Q: The target is a translation elongation factor-like protein from unclassified Candidatus Altiarchaeales.

Target sequence: MVEKQKVGEVFTYFAKPCVAGIKVTDGFLEIGDKILIRGHTTNFEQFIESMQIEHKPIQRAEAGQSIGVKVRERVRPHDVVYKIQANG

Starting nanobody, numbered sequentially along the chain: EVQLVESGGGLVQPGGSLTLSCAASGFTGSPILLAWYRQAPGKKRELVAGVIVSGKTMYMDSVKGRFTISRDNAKNSVYLQMNSLRAEDTAVYYCAARDLLGGRWGRTYWGQGTLVTVSS

This is the structural model for those sequences.
């Protein structure tokens, strides 16, 4: 079974570097997690290969933090970020 | 200095198998991520498989069940066992290592690449 957990929400997007600004609202995110970003015009999955906070690379982000994540497709503010877990 | 040396590429028929190897040297600790990427002509380099320092693995959907990534911390090596190879797996395969040093995204080190050709 595949389960998904809402972990955050996109608040901005930087097109040139292809970076999503994500506010982590629940749980945590870490390098290696598979995420789904979904909204009106957005529906794709990817692994987190890199994250940063305040211009420094990080391995793990906790609820309450706002982070940058390189993304393979454009995202929009208010798109929801889910962590995908196989059989949770 | 960090160096990544790939080996194991070659020509193989569809349905065949290959094992790619990558020897990493020059790290002062374990990289946060060891991974294989591939790039076919005219396409973007894409993640094939990765293993993070915790041991958690990642696989692109099209190779899941056919490829297995593993690491040997004693040898500072990472391996990609590729089974049930298909023509669309033809690409140059690159070993990559990432640490959390350097700029805002950390530093990624790349090998020179090893060619895998799958043809009948």
């Amino acid at each position: 079974m595949v389960e998904k957990q809402k972990v955050g929400e996109v608040f901005t997007y930087f097109a040139k570097p292809c970076v999503a600004g994500i506010k982590v609202t629940d749980g945590f995110l870490e390098i290696g997690d598979k995420i789904l970003i979904r909204g009106h015009t957005t529906n794709f999955e990817q692994f987190i290969e890199s994250m940063q906070i305040e211009h420094k690379p990080i391995q793990r982000a906790e609820a309450g933090q706002s982070i940058g994540v390189k993304v393979r497709e454009r995202v929009r503010p208010h798109d929801v970020v889910y962590k995908i877990q196989a059989n949770g | 200095e960090v160096q990544l040396v790939e080996s194991g590429g070659g020509l193989v028929q569809p349905g065949g198998s290959l094992t790619l190897s990558c020897a990493a040297s020059g790290f002062t600790g374990s990289p946060i991520l060891l991974a294989w990427y591939r790039q076919a002509p005219g396409k973007k380099r894409e993640l094939v498989a990765g293993v993070i320092v915790s041991g958690k693995t990642m696989y692109m959907d099209s190779v899941k069940g056919r490829f297995t990534i593993s690491r040997d911390n004693a040898k500072n090596s990472v391996y990609l066992q590729m089974n049930s190879l298909r023509a669309e797996d033809t690409a140059v395969y690159y070993c990559a290592a990432r640490d959390l040093l350097g700029g805002r995204w950390g530093r990624t080190y790349w090998g020179q690449g090893t060619l895998v050709t799958v043809s009948s």

The structures and outcomes here are all predictions, with no measurements behind them.

What happens to binding in the variant with binder mutations L33->I, R98->Y, G103->Y and R104->Y?

A: It likely drops sharply. In the starting binder's CDR3, R98 hydrogen-bonds to the backbone of target E49, while R104 lies against target Q52 and H55 and hydrogen-bonds to the latter. Binder L33 and G103 only graze the target. The variant has no reliable pose, so losing those bonds is just one possible cause.

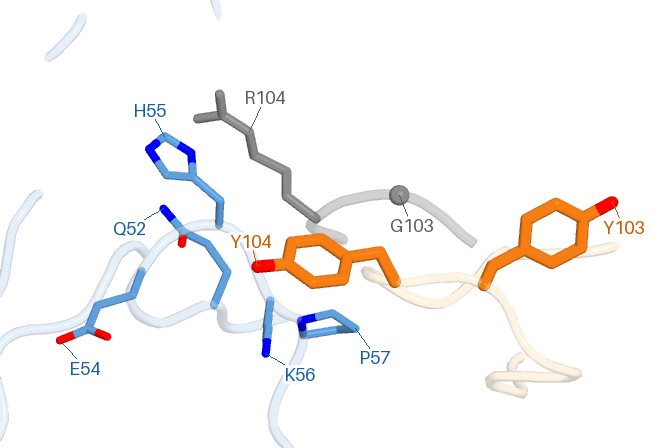
Binder R104->Y and G103->Y are overlaid on the earlier pose near target Q52, H55 and P57, with old side chains gray, new ones orange and target residues blue. Only one of the repeated predictions is pictured each time, with dashes for its possible hydrogen bonds; only those that persist from model to model count as bonds in the text.

Q: Can I32->P, V53->I and R104->P be regarded as beneficial for engaging the target?

A: No, they are predicted to be detrimental. Binder I32 in CDR1 rests against target Q59, which V53 in CDR2 just brushes. Proline restricts the backbone and cannot supply arginine's hydrogen bond to target H55, but the variant's placement is uncertain and no single mutation can be blamed.

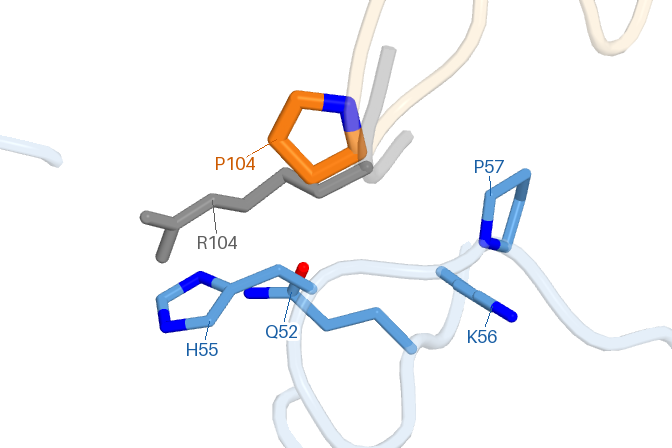
Binder R104->P is shown with target Q52, H55, K56 and P57.

Q: Does I32->V confer improved recognition of the target?

A: No, predicted recognition is about the same. Valine keeps the contact with target Q59, suggesting that isoleucine's extra carbon adds little here. The starting design remains the baseline.

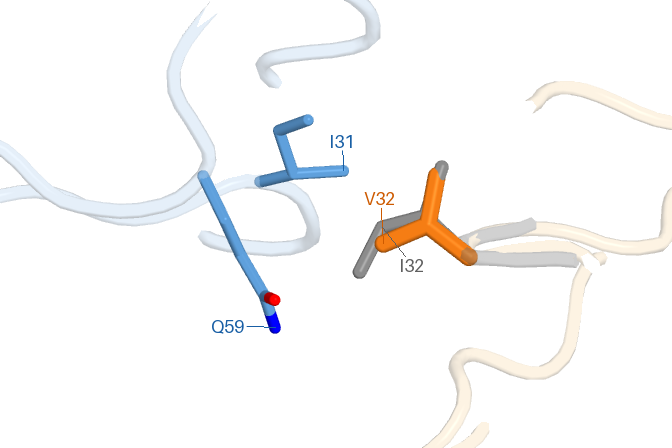
Binder I32->V is shown beside target I31 and Q59.

Q: If the binder carried M58->Y, would its predicted binding get stronger?

A: No, it would be expected to weaken greatly. Binder M58 in CDR2 fits against target G32 and F47, both in strands. With tyrosine, no convincing pose emerges. A flexible methionine may follow this surface in a way that a broad, rigid ring cannot.

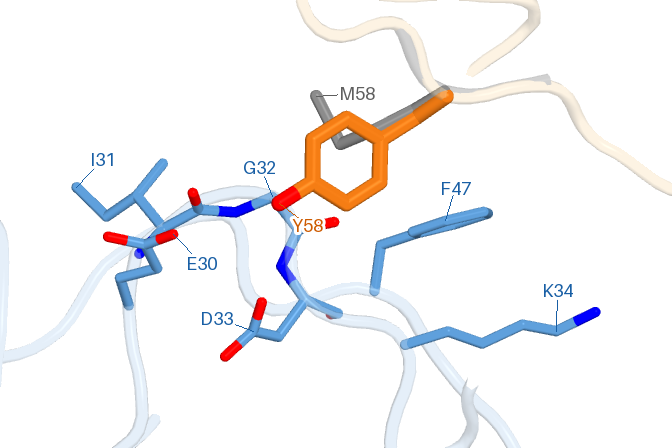
Binder M58->Y is overlaid on the earlier pose near target G32, D33 and F47.

Q: Do I52->R, Y59->N, R98->M and G103->Y give better computed affinity than the baseline has?

A: No, predicted affinity is much poorer. Binder I52 in CDR2 makes a hydrophobic contact with target I31, where a long, charged arginine may fit badly. Methionine also cannot reproduce binder R98's hydrogen bond. Either could matter, but there is no dependable pose to tell.

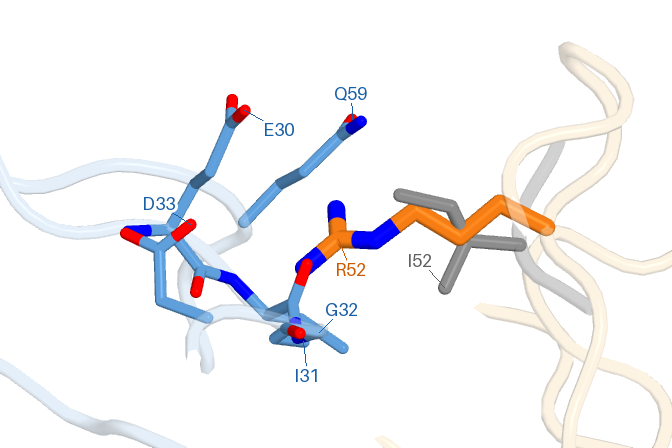
Binder I52->R is overlaid on the earlier pose near target E30, I31 and D33.

Q: Can you tell me whether I52->T damages the interface?

A: It likely benefits binding instead, and this variant becomes the baseline. Threonine still meets target I31, and binder K56 gains a contact with target G32. The smaller branched side chain may let CDR2 settle closer to the target.

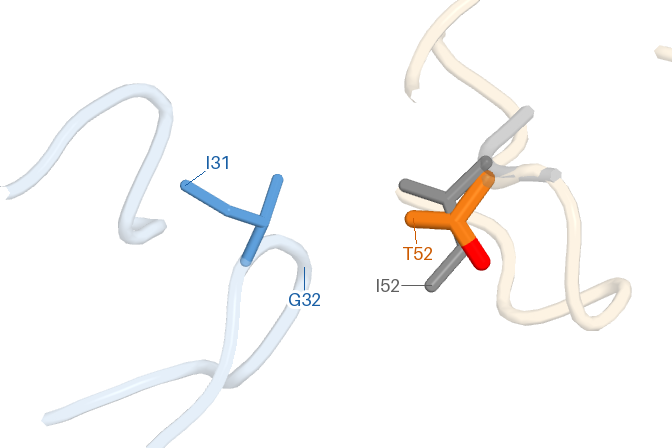
Binder I52->T is shown with target I31 and G32.

Q: What happens to binding with I32->T?

A: It likely goes down. Binder I32 only skims target Q59 in this baseline, and threonine does the same, so the contacts do not explain the loss. Since the similarly shaped valine is tolerated in the starting design, this position may prefer a nonpolar side chain.

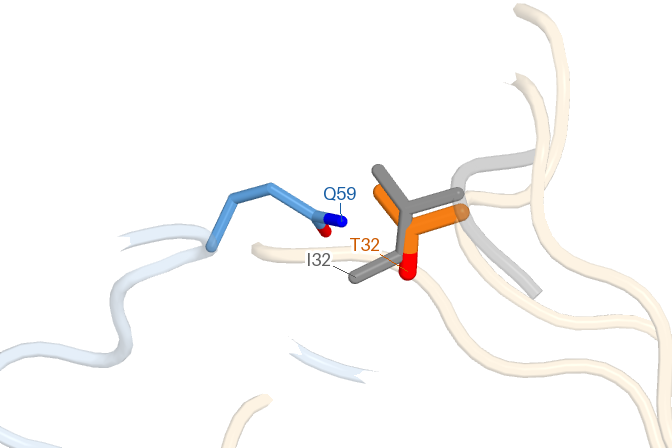
Binder I32->T is shown beside target Q59.

Q: Can R104->Q be regarded as beneficial?

A: No, it is predicted to be inconsequential, and the baseline keeps R104. Glutamine lies against target H55 and hydrogen-bonds to it just as arginine does, which suggests that the positive charge is dispensable here.

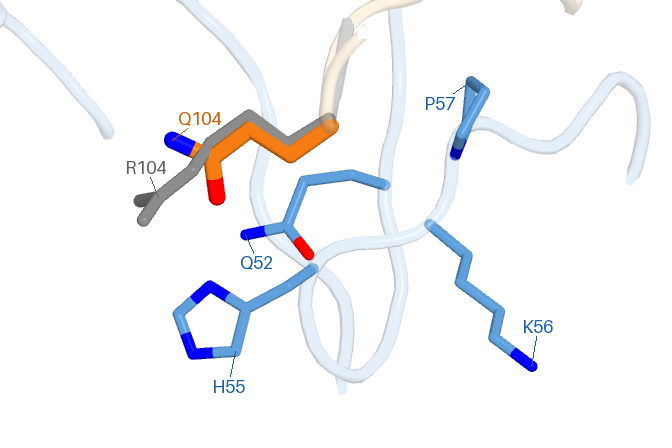
Binder R104->Q is shown with target Q52, H55, K56 and P57.

Q: Do V53->I, K56->N and Y59->A improve recognition?

A: No, predicted recognition worsens greatly. Binder K56 in CDR2 forms salt bridges with target E30 and D33, whereas binder V53 and Y59 make only glancing contacts. The variant cannot be placed with confidence. A short, neutral asparagine would forfeit the charge pairing, a plausible cause that this combination does not isolate.

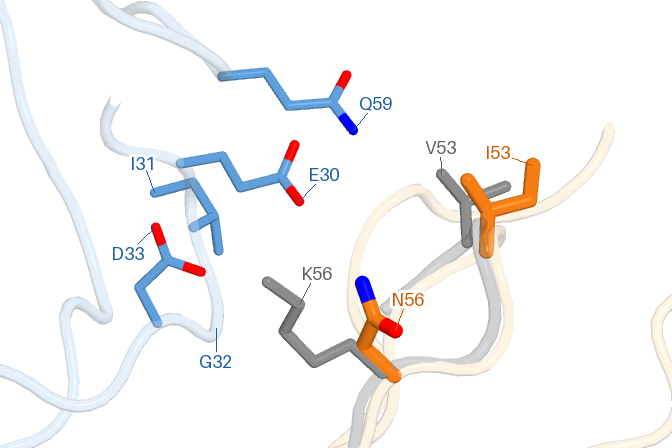
Binder K56->N and V53->I are overlaid on the earlier pose near target E30, D33 and Q59.

Q: If the binder carried S54->G, L101->E and R104->P, would modelled binding get stronger?

A: Yes, it is expected to strengthen, and all three mutations enter the baseline. Binder positions 54 and 101 have no lasting target contact before or after. P104 stays against target H55 but gives up the hydrogen bond, so the contacts offer no clear reason for the gain. Glycine's freedom in CDR2 or proline's rigidity in CDR3 might favor a useful loop shape.

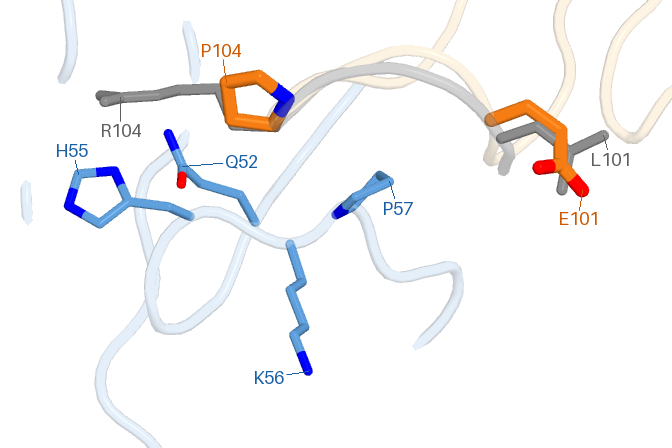
Binder R104->P and L101->E are shown with target Q52, H55, K56 and P57.

Q: Do R98->I, L100->H, G103->D and P104->I give better predicted affinity than the baseline has?

A: No, computed affinity is far poorer. Binder I98 touches target E49 without arginine's bond to its backbone. Binder H100 keeps the contact with target P57 and adds a hydrogen bond to target S50, while binder I104 stays on target H55 and D103 makes no steady contact.

Elsewhere, binder W105 loses target S50 and M51 and picks up P17. Binder L33 replaces L47 against target E49, and binder G106 gains a backbone hydrogen bond to target K70. The new bonds apparently do not make up for a rearranged CDR3 interface.

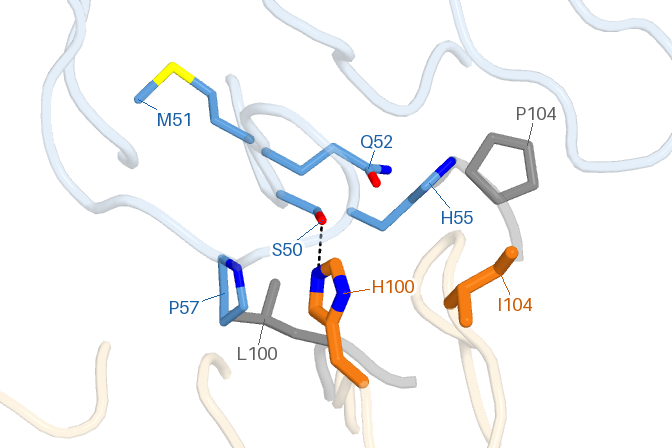
Binder L100->H and P104->I are shown near target S50, H55 and P57, with the old binder overlaid on the new pose.

Q: Would I32->L, L33->P, T52->Y and Y59->R damage the interface?

A: Yes, binding likely suffers badly. Tyrosine puts a large ring where the small binder T52 meets target I31, and proline could distort CDR1 where binder L33 brushes target E49. Both explanations are tentative, since no trustworthy pose results.

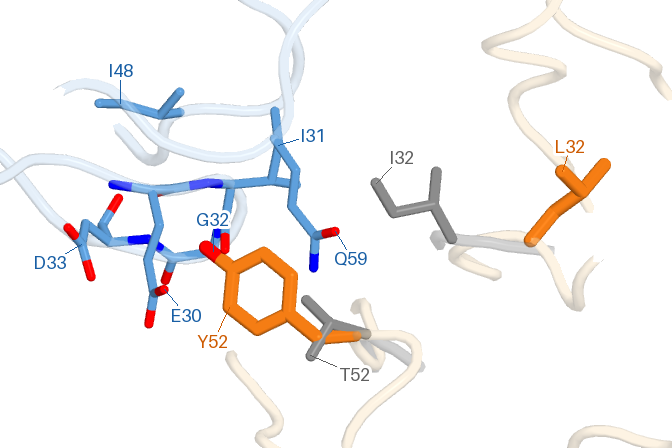
Binder T52->Y and I32->L are overlaid on the earlier pose near target I31, G32 and Q59.

Q: What happens to binding with I32->Y, G103->V and P104->E?

A: It likely falls. Binder Y32 reaches target I31 and Q59, and binder E104 contacts target Q52 and hydrogen-bonds to H55. Binder V103, like glycine, hardly meets target P57. However, binder T52 loses its contact with target I31, perhaps displaced by the tyrosine. Added contacts need not mean a better design.

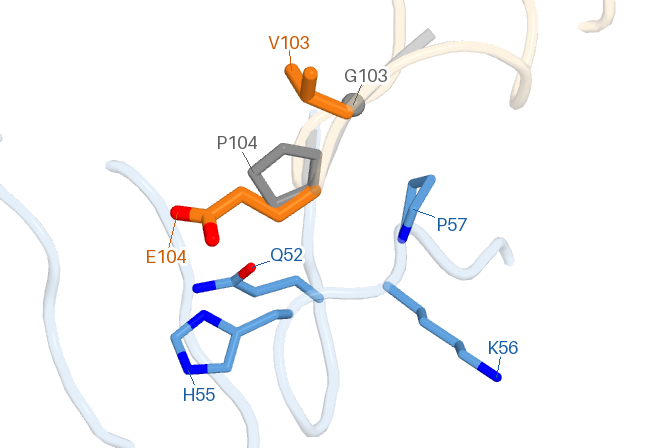
Binder P104->E and G103->V are shown with target Q52, H55 and P57.

Q: Can L100->I, P104->L and W105->Q be considered beneficial?

A: No, they are predicted to be highly detrimental. Binder L100 rests on target P57, and binder W105 in CDR3 covers a broad patch formed by target V19, S50, M51, Q52, G68, V69 and K70. Glutamine probably cannot replace that flat aromatic surface, though the variant has no settled pose and the other mutations may contribute.

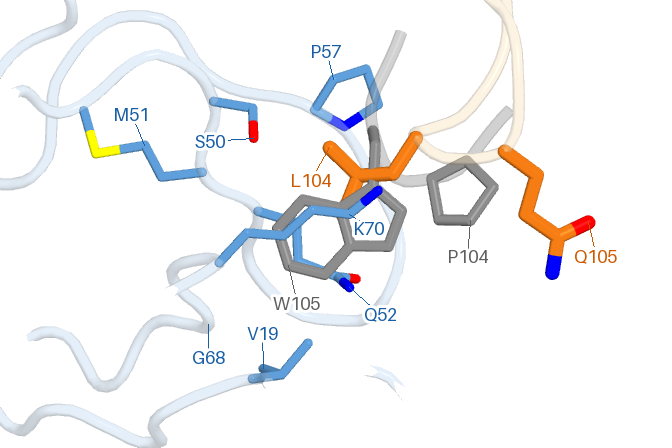
Binder W105->Q and P104->L are overlaid on the earlier pose near target V19, S50, Q52 and K70.

Q: Do I32->P, T52->I and V53->I confer improved recognition?

A: No, modelled recognition is much worse. Binder P32 still grazes target Q59, while I53 has no stable contact. Binder I52 touches target I31, but binder K56 loses target G32. That reverses the contact gained with I52->T and supports a preference for threonine, although it may explain only part of the drop.

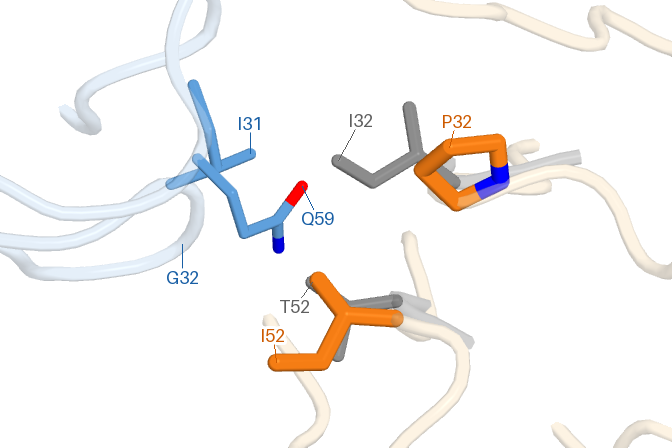
Binder T52->I and I32->P are shown with target I31, G32 and Q59.

Q: If the binder carried Y59->L, P104->Y, W105->N and G106->V, would it be predicted to bind more strongly?

A: No, it is expected to bind far more weakly. Binder Y59 and G106 scarcely reach the target, and P104 leans on target H55, so W105 has the most contact to lose. Small, polar asparagine seems a poor substitute, but the new arrangement is too uncertain to confirm that.

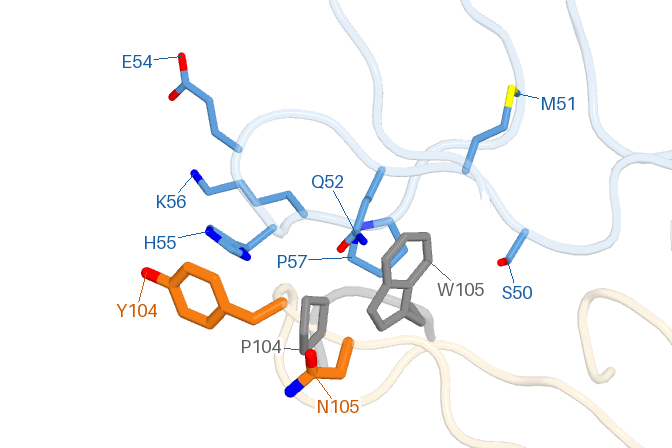
Binder W105->N and P104->Y are shown with target S50, M51, Q52 and H55.

Q: Do T52->I, K56->N and W105->N give better modelled affinity than the baseline has?

A: No, predicted affinity is much lower. The binder gives up its threonine beside target I31, its charge for target E30 and D33, and its ring on the patch around target M51. No credible pose remains, possibly because CDR2 and CDR3 both lose their hold.

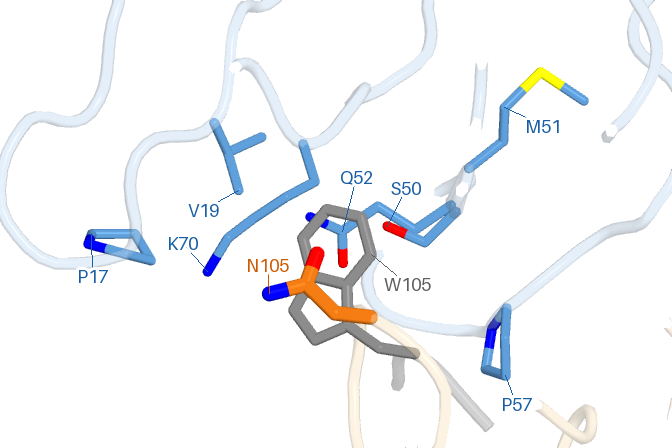
Binder W105->N is shown with target V19, S50, M51, Q52 and K70.

Q: Can you tell me whether I32->V, L34->M, W105->F and T108->V damage the interface?

A: They likely benefit binding, and all four join the baseline. Binder F105 contacts the same target residues as tryptophan, so a smaller aromatic ring appears sufficient. Binder V32 now sits against target I31 and Q59, while binder positions 34 and 108 still make no consistent contact.

Binder R98 also gains target S50, binder P104 gains target Q52, and binder L33 takes over from L47 against target E49. The overall fit may be snugger, but the credit belongs to the group.

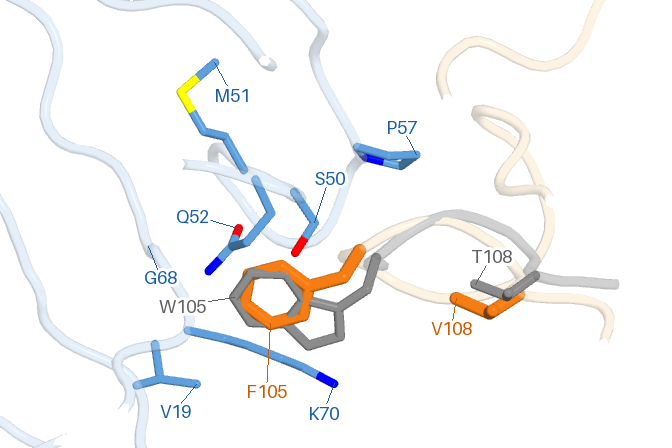
Binder W105->F and T108->V are shown with target V19, S50, M51, Q52 and K70.

Q: What happens to binding with K56->L, Y59->F, P104->V and F105->T?

A: It likely drops steeply, so the baseline stays. Leucine cannot form binder K56's salt bridges with target E30 and D33, and threonine offers much less surface than binder F105 to the patch around target M51. Without a reliable pose, these remain inferred causes.

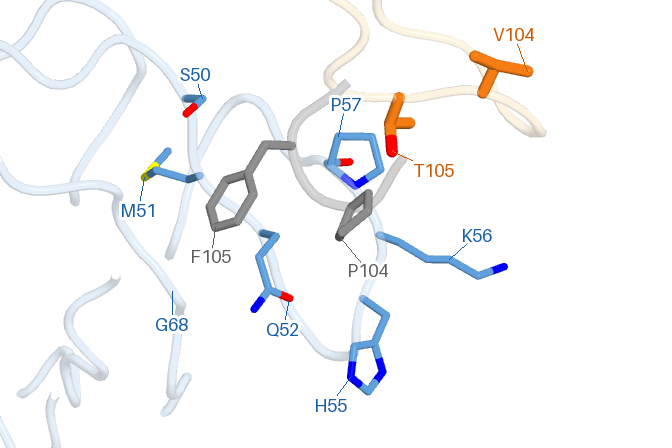
Binder F105->T and P104->V are overlaid on the earlier pose near target S50, M51, Q52 and H55.

Q: Which design is best overall?

A: It is the one carrying I32->V, L34->M, I52->T, S54->G, L101->E, R104->P, W105->F and T108->V. It is predicted to bind far better than the starting design, with moderate confidence in the modelled interface.

Its sequence is: EVQLVESGGGLVQPGGSLTLSCAASGFTGSPVLMAWYRQAPGKKRELVAGVTVGGKTMYMDSVKGRFTISRDNAKNSVYLQMNSLRAEDTAVYYCAARDLEGGPFGRVYWGQGTLVTVSS

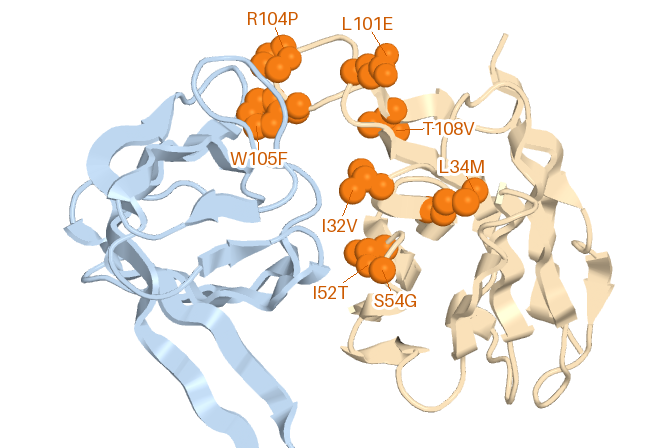
The whole final complex is shown with the target pale blue, the binder pale orange and side chains that differ from the start as orange spheres.

Q: What does this target want from a binder?

A: In CDR3, the predictions favor an aromatic ring at binder position 105, covering target V19, S50 to Q52 and G68 to K70. The best design also keeps binder R98 bonded to the backbone of target E49 and binder L100 against target P57, though these three binder positions change only in combinations. Binder position 104 accepts arginine, glutamine or, with accompanying mutations, proline beside target H55.

In CDR2, they favor a small threonine at 52 against target I31, a flexible methionine at 58 against target G32 and F47, and probably a positive lysine at 56 for target E30 and D33. In CDR1, valine or isoleucine suits position 32 near target Q59. Binder framework residues Y37 and D61 pair with target E49 and K34 respectively, but no variant tests them.

Single mutations argue against tyrosine at binder position 58 and threonine at 32. Combined mutations, less decisively, argue against bulky residues at 52, removing the charge at 56 or 98, and nonaromatic polar residues at 105.